The binder covers a face of its target made of helices and adjoining strands, where hydrophobic side chains lie among charged and polar ones. The target is the cytotoxic translational repressor of a toxin-antitoxin stability system from an unclassified Candidatus Omnitrophota bacterium, possibly just one domain of it. All structures and binding effects here are predicted by computer, not measured at the bench.

Target sequence: MKRLAASKHFQKQLKKLPRKDQEKALHVLKEFLESLKAGTIAQGFGFKKLNGDKYEIRVDIRKRIVMKTDGGTLVCHVIGDHDEVKRYLRSYRNK

The starting binder is a nanobody: EVQLVESGGGLVQPGGSLRLSCTASGMISDYNIMGWYRQAPGNQRELAATIYSLGKKYYADSVKGRFTISRDKNTVYLQMNSLKPEDTAVYYCHLEPLISSSPSDDYWGQGTQVTVSS

A model of the two together, with the target as the first chain:
Amino acid sequence: MKRLAASKHFQKQLKKLPRKDQEKALHVLKEFLESLKAGTIAQGFGFKKLNGDKYEIRVDIRKRIVMKTDGGTLVCHVIGDHDEVKRYLRSYRNK
Amino acid sequence: EVQLVESGGGLVQPGGSLRLSCTASGMISDYNIMGWYRQAPGNQRELAATIYSLGKKYYADSVKGRFTISRDKNTVYLQMNSLKPEDTAVYYCHLEPLISSSPSDDYWGQGTQVTVSS
Repeated sequence: MKRLAASKHFQKQLKKLPRKDQEKALHVLKEFLESLKAGTIAQGFGFKKLNGDKYEIRVDIRKRIVMKTDGGTLVCHVIGDHDEVKRYLRSYRNK
Repeated sequence: EVQLVESGGGLVQPGGSLRLSCTASGMISDYNIMGWYRQAPGNQRELAATIYSLGKKYYADSVKGRFTISRDKNTVYLQMNSLKPEDTAVYYCHLEPLISSSPSDDYWGQGTQVTVSS
């Protein structure tokens, strides 16, 4: 798994964040992608499997990014805090 | 697709300066990273400097204080001062479209030679 993509919803969420948070998210995603390409995922990303085909990494103490696997690609679907992610996971499981 | 057009390489004496430029054209995502990698003969390609589309900059330790990266939209510049023989390499422009609806590969320029020699 060596590639990233982003849903249109994720891209829209990102544009609405304060610029400092956008920069932080981009930096974390860049470093995570480099780790994926190297075949080793560092513990500092908080990388973990959620339910189903979904995974998360942490951006900071509050925010995380939820990703779904699709043919060897991790697709970013949502960025948010615990409650936003929980709401997304409930909604997405019906799809 | 994206095309990268580089310029500015050449031969310079130690202590001299060069300015590289690279313009990206085509369909380029709003969130991307441009930068410069370099490769000396017999070595792996290594990062020299990057700049995010939002403006954040990163430098390899070996060039900090001597190289300055800057960006005007989809044109990236590398000002190289106090050049040393160790900076001799082919310099490659690089674009990574980090946030896109489809998976995208990195884009690379064809390279421009920088030679620092007496």

Numbering runs sequentially along each chain, not by an antibody scheme. Every mutation is in the binder, whose three binding loops are CDR1, CDR2 and CDR3. Each trial is made from, and compared with, the best design so far.

## Trial 1: positions 31 and 101

In CDR1, Y31 packs against the target's L14, K15, Q22 and L26 and hydrogen-bonds to Q22. In CDR3, S101 hydrogen-bonds to the target's Q11. What follows from Y to N at position 31 with S to I at position 101?

The variant ranks far lower, with no reliable binding pose. Asparagine lacks the ring's broad surface and isoleucine lacks serine's hydroxyl, so either could be responsible.

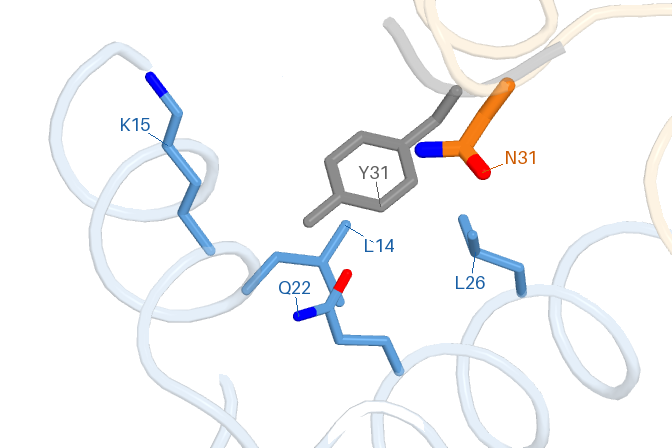
Y to N at position 31 near the target's L14, K15, Q22 and L26, with the old side chain gray, the new one orange and target residues blue. Only one of the repeated predictions is pictured each time, with dashes for its possible hydrogen bonds; the text goes by what most predictions agree on, which may be fewer bonds.

## Trial 2: position 58

Y58 in CDR2 rests on the target's H27 and hydrogen-bonds to it. What does Y to F at position 58 do?

It is predicted to be harmless, though not adopted. Phenylalanine still packs on H27, suggesting that the hydroxyl's bond adds little.

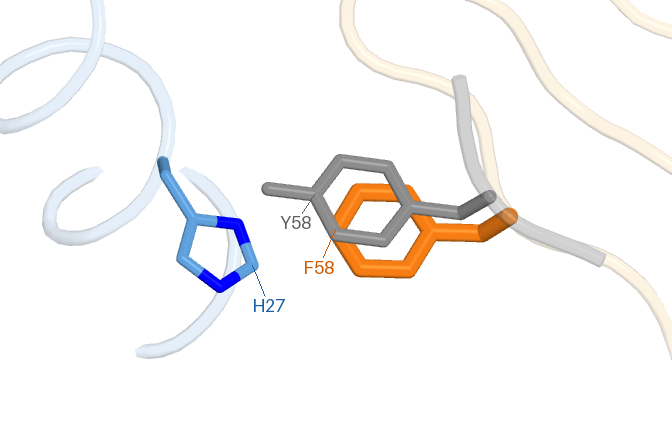
Y to F at position 58, beside the target's H27.

## Trial 3: positions 31 and 58

Y31 covers the target's L14, K15, Q22 and L26, while Y58 meets its H27. How does Y to M at position 31 fare with Y to T at position 58?

The pair is computed to be highly unfavorable, and the binder cannot be placed with confidence. Losing flat aromatic surface may be the cause, but the two positions cannot be separated.

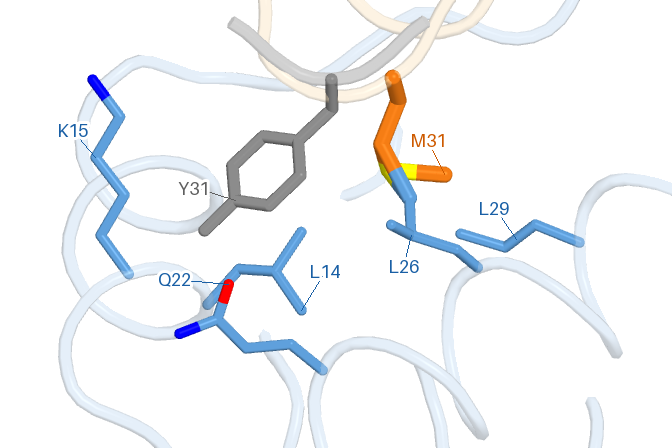
Y to M at position 31, with the target's L14, K15, Q22, L26 and L29.

## Trial 4: positions 58 and 98

L98 in CDR3 packs against the target's L26, L29 and K30, and Y58 against its H27. What comes of L to V at position 98 with Y to F at position 58?

This is a better predicted binder, and both mutations are carried forward. V98 and F58 keep the same packing partners. The binder's I99 trades the target's Q11 for L29, and its P103 leaves the target's T73. Since F58 alone was neutral, valine is the likelier source of the gain, perhaps letting the loop settle closer to the hydrophobic surface.

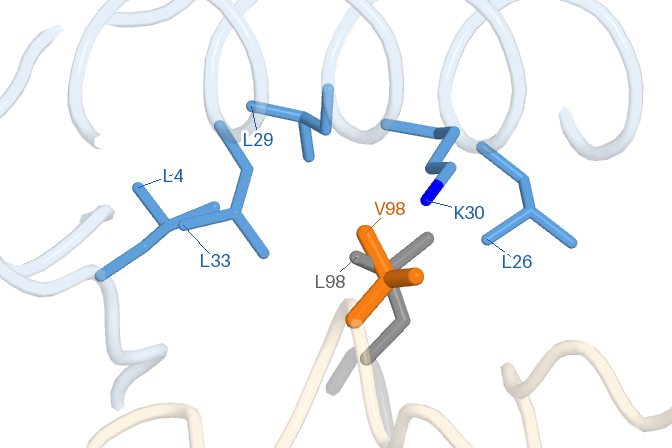
L to V at position 98, among the target's L4, L26, L29, K30 and L33.

## Trial 5: positions 30 and 100

D30 in CDR1 forms a salt bridge with the target's K15, and S100 in CDR3 bonds backbone to backbone with its A6. What is the effect of D to Y at position 30 and S to F at position 100?

By the model, the variant is much less likely to bind. Y30 packs on K15 without pairing its charge, while F100 loses the backbone bond and only grazes the target's L4 and A5. The binder's E96 also loses its salt bridge to the target's K37. The added bulk apparently fails to repay these polar losses.

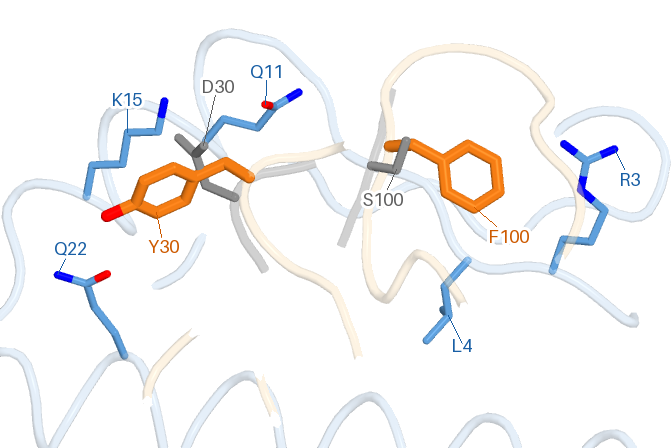
S to F at position 100 and D to Y at position 30, with the target's R3, L4, Q11, K15 and Q22.

## Trial 6: positions 99 and 104

I99 now sits among the target's F10, L14, L26 and L29. S104, also in CDR3, bonds to the backbone of the target's L4 through both its own backbone and its hydroxyl. How about I to Y at position 99 with S to V at position 104?

The design ranks far lower and yields no dependable pose. Tyrosine may crowd the hydrophobic patch, and valine cannot replace the hydroxyl's bond.

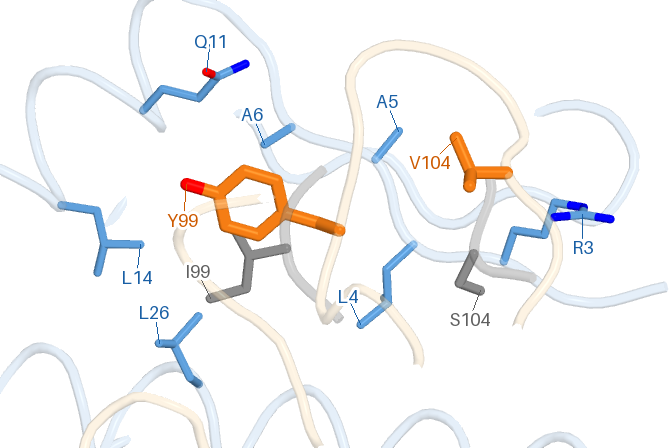
I to Y at position 99 and S to V at position 104, near the target's R3, L4, A5, A6, Q11, L14 and L26.

## Trial 7: positions 33 and 104

I33 in CDR1 leans on the target's K30, and S104 bonds to its L4. What happens with I to T at position 33 and S to I at position 104?

Together they are predicted to be very harmful. T33 still touches K30. I104 makes backbone bonds to the target's R3 and L4 and packs on L4 and L33, but the side-chain hydrogen bond is gone. That loss could matter, as could the greater polarity at position 33.

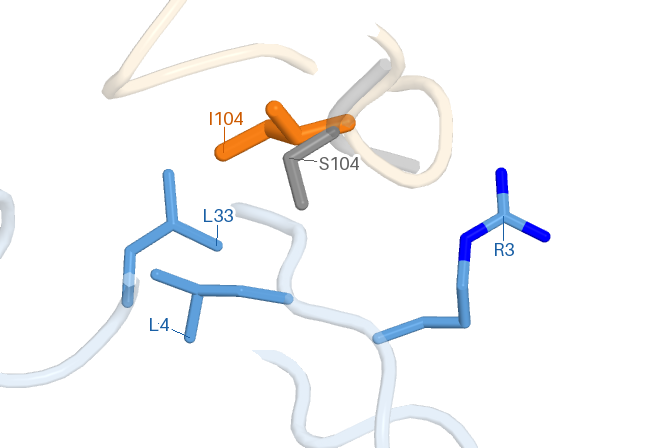
S to I at position 104, with the target's R3, L4 and L33.

## Trial 8: position 103

P103 in CDR3 packs against the target's R3. What does P to D at position 103 bring?

It gives a much poorer predicted binder. Despite its opposite charge, aspartate hardly reaches R3. The binder's I99 shifts from the target's F10 toward A5 and A6, and its Y31 loses the target's Q22. Proline's rigidity may have been holding the loop in shape.

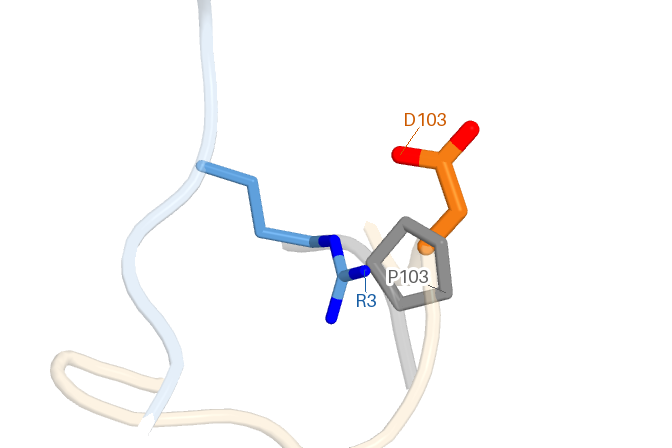
P to D at position 103 beside the target's R3, with the old binder laid onto the new pose.

## Trial 9: positions 31 and 99

Y31 touches the target's L14, K15 and Q22, hydrogen-bonding to the last, and I99 touches its F10, L14, L26 and L29. How do Y to F at position 31 and I to V at position 99 fare?

The variant ranks about level and is not kept. F31 retains the packing and adds the target's L26, while V99 touches F10 and Q11. The hydroxyl at position 31 seems dispensable, at least in this pairing.

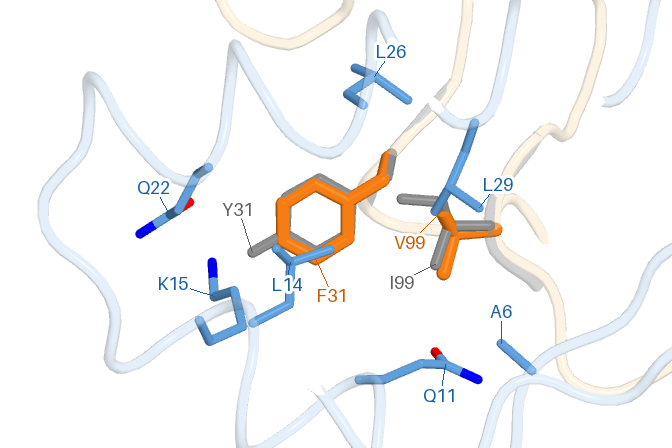
I to V at position 99 and Y to F at position 31, with the target's A6, Q11, L14, K15, Q22, L26 and L29.

## Trial 10: positions 31 and 99 again

Y31 and I99 still flank the target's L14. What if Y to F at position 31 comes with I to L at position 99?

This combination is computed to be strongly unfavorable. F31 packs on the target's L14, K15 and L26, and L99 on its A6, F10 and L29. Only position 99 differs from trial 9, so leucine fares much worse than valine here. The site may prefer branching next to the backbone, which isoleucine and valine share.

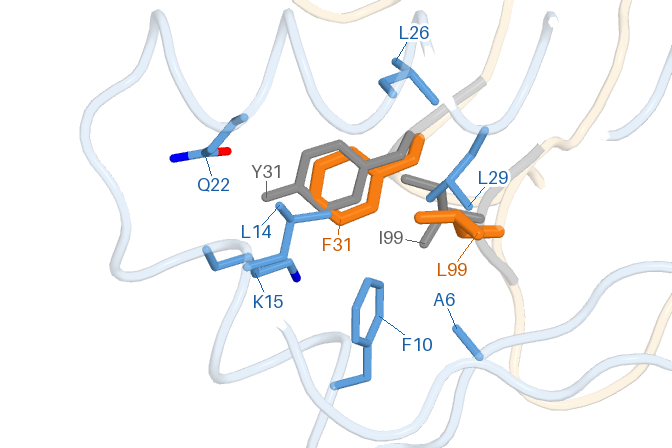
I to L at position 99 and Y to F at position 31, with the target's A6, F10, L14, K15, Q22, L26 and L29.

## Trial 11: position 103

P103 rests against the target's R3. What results from P to W at position 103?

The design is far less likely to bind, by the model. Tryptophan still packs on R3, but the binder's I99 loses the target's F10 and its Y31 stops packing on Q22. Aspartate caused the same losses, which supports a role for proline in shaping the loop.

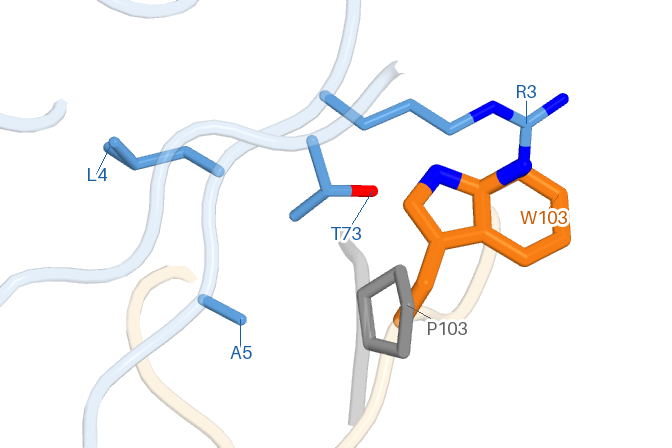
P to W at position 103, near the target's R3, L4, A5 and T73.

## Trial 12: positions 33 and 58

I33 packs on the target's K30, and F58 on its H27. What is the outcome of I to V at position 33 with F to Y at position 58?

The variant ranks higher and becomes the best design so far. V33 keeps K30, and the restored Y58 only brushes H27. The binder's Y52 gains packing on K30 and loses its hydrogen bond to H27. Valine may make room for that shift, though it was not tried alone.

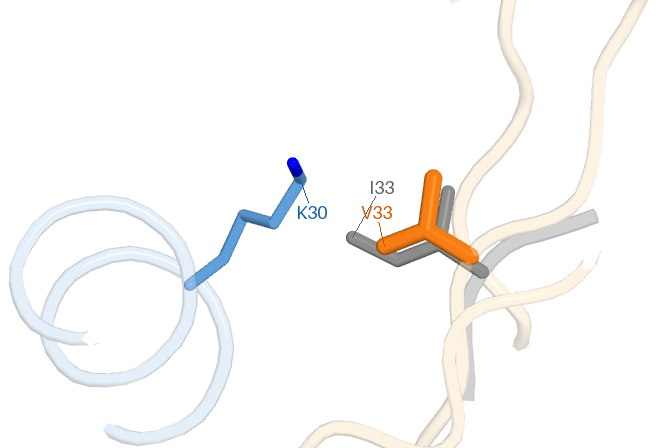
I to V at position 33, beside the target's K30.

## Trial 13: positions 52 and 103

Y52 in CDR2 lies across the target's L26 and K30, and P103 touches its R3. What do Y to I at position 52 and P to L at position 103 do?

They are predicted to be very harmful, leaving no credible pose. Replacing proline was already costly on its own, so this says little about position 52.

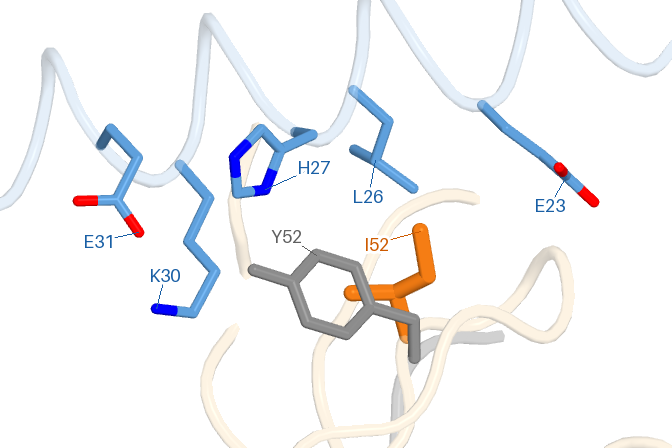
Y to I at position 52, with the target's E23, L26, H27, K30 and E31.

## Trial 14: positions 54 and 101

L54 in CDR2 packs on the target's R19, Q22, E23 and L26, with a backbone hydrogen bond to R19. S101 bonds to the target's Q11. How does L to N at position 54 fare with S to F at position 101?

The result is a far poorer predicted binder whose placement is uncertain. Reduced hydrophobic packing at position 54 or the missing hydroxyl at 101 could each explain it.

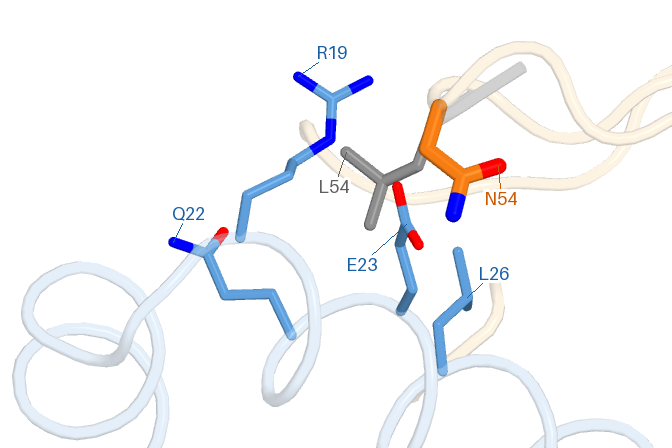
L to N at position 54 near the target's R19, Q22, E23 and L26, with the variant laid onto the earlier design's pose.

## Trial 15: positions 54 and 106

L54 spans the target's R19, Q22, E23 and L26, and D106 in CDR3 forms a salt bridge with its K37. What follows from L to K at position 54 and D to G at position 106?

The design ranks lower. K54 touches only E23, G106 makes no lasting contact, and the binder's E96 loses its salt bridge to the target's K30. Lost packing and lost charge pairing may both contribute.

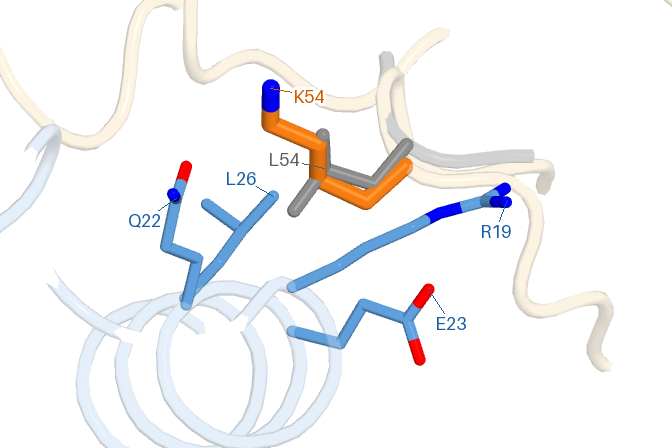
L to K at position 54, with the target's R19, Q22, E23 and L26.

## Trial 16: position 105

D105 in CDR3 forms a salt bridge with the target's R3. What does D to N at position 105 change?

By the model, the variant is more likely to bind, and it is carried forward. N105 has no persistent target contact, and the binder's E96 stops packing on the target's K30 while keeping their salt bridge. The contacts do not explain the gain.

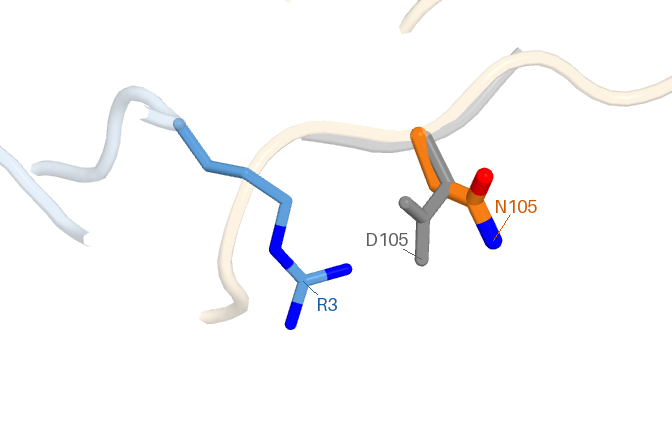
D to N at position 105, beside the target's R3.

## Trial 17: positions 96 and 104

E96 in CDR3 pairs with the target's K30 and K37 and packs on L33, though it lies near the like-charged E34. S104 bonds to the target's R3 and L4. What comes of E to F at position 96 with S to Q at position 104?

The pair is computed to be very unfavorable. F96 packs on K30 and L33 without salt bridges, and Q104 scarcely meets L4. Any relief of repulsion from E34 seems outweighed by the lost bonds.

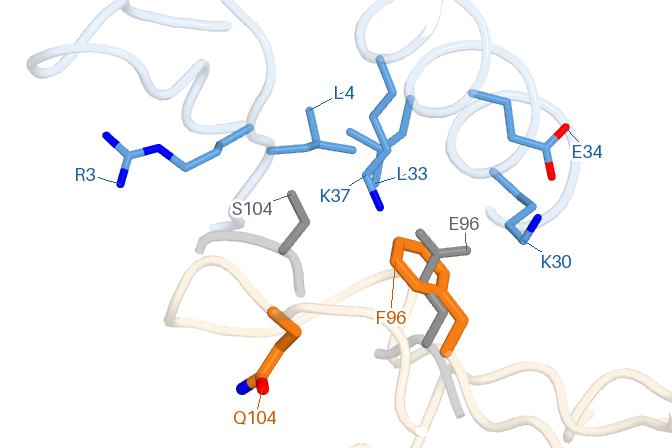
E to F at position 96 and S to Q at position 104, with the target's R3, L4, K30, L33, E34 and K37.

## Trial 18: positions 99 and 104

I99 packs among the target's F10, L14, L26 and L29, while S104 bonds to its R3 and L4. How do I to E at position 99 and S to V at position 104 turn out?

The variant ranks far lower, with no trustworthy pose. A charge is probably costly in that hydrophobic patch, and valine again removes the serine hydroxyl.

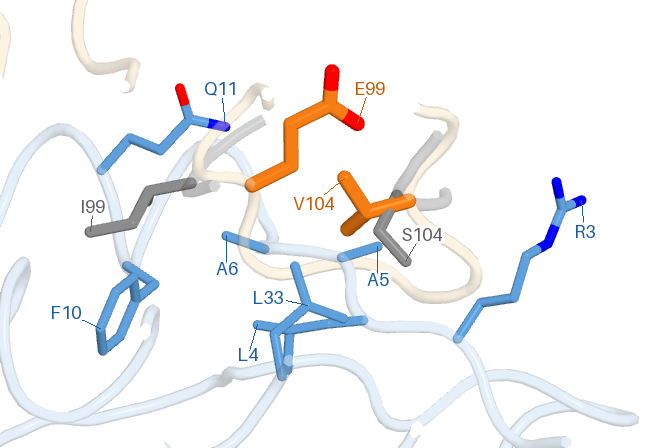
I to E at position 99 and S to V at position 104 near the target's R3, L4, A5, A6, F10, Q11 and L33, with the variant laid onto the earlier design's pose.

## Trial 19: positions 31 and 54

Y31 and L54 both touch the target's Q22 and L26, with Y31 extending to L14 and K15, and L54 to R19 and E23. What is the effect of Y to N at position 31 and L to Y at position 54?

This is a poorer predicted binder. N31 keeps only L26, and Y54 only E23 and L26. The binder's Y52 regains the target's H27, which apparently does not make up for the reduced coverage.

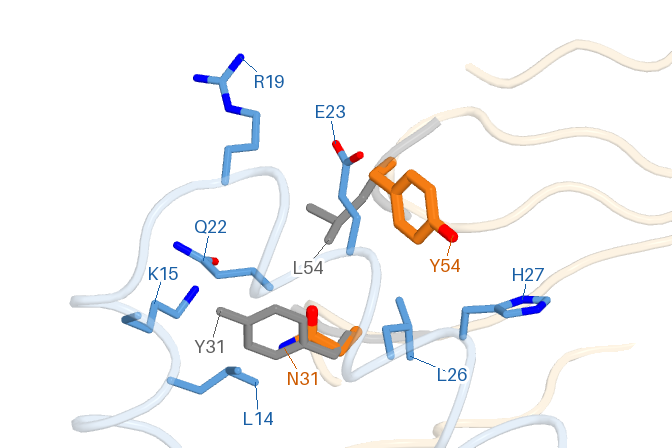
L to Y at position 54 and Y to N at position 31, with the target's L14, K15, R19, Q22, E23, L26 and H27.

## The resulting design

The best design overall comes from trial 16. It ranks far higher than the start, and its interface is predicted with confidence. It carries I to V at position 33, L to V at position 98 and D to N at position 105.

Final sequence: EVQLVESGGGLVQPGGSLRLSCTASGMISDYNVMGWYRQAPGNQRELAATIYSLGKKYYADSVKGRFTISRDKNTVYLQMNSLKPEDTAVYYCHLEPVISSSPSNDYWGQGTQVTVSS

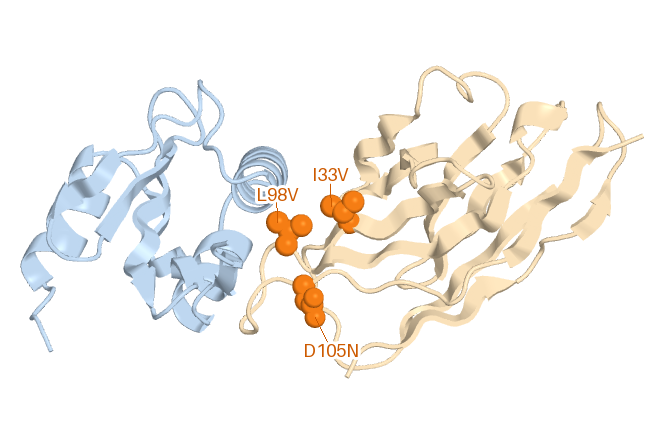
The whole final complex, with the target pale blue, the binder pale orange and side chains that differ from the start as orange spheres.

## What this target wants

The predictions favor compact hydrophobic side chains against the target's F10, L14, L26, L29 and K30: valine at binder positions 33 and 98, and isoleucine or possibly valine at 99. Around these, they favor an aromatic ring at 31 and leucine at 54, with Y52 retained over the target's L26 and K30. Position 58 accepts tyrosine or phenylalanine.

Along the target's strand, they favor proline at binder position 103 and small, hydrogen-bonding serines at 100, 101 and 104. The best design also keeps the binder's acidic D30, E96 and D106 opposite the target's K15, K30 and K37, but does better with neutral asparagine at 105.

The clearest things to avoid are replacing P103 and putting leucine at 99. Designs with larger residues in place of the serines, a charge or large ring at 99, or no acid at 30, 96 or 106 also rank lower, though that evidence comes from paired mutations.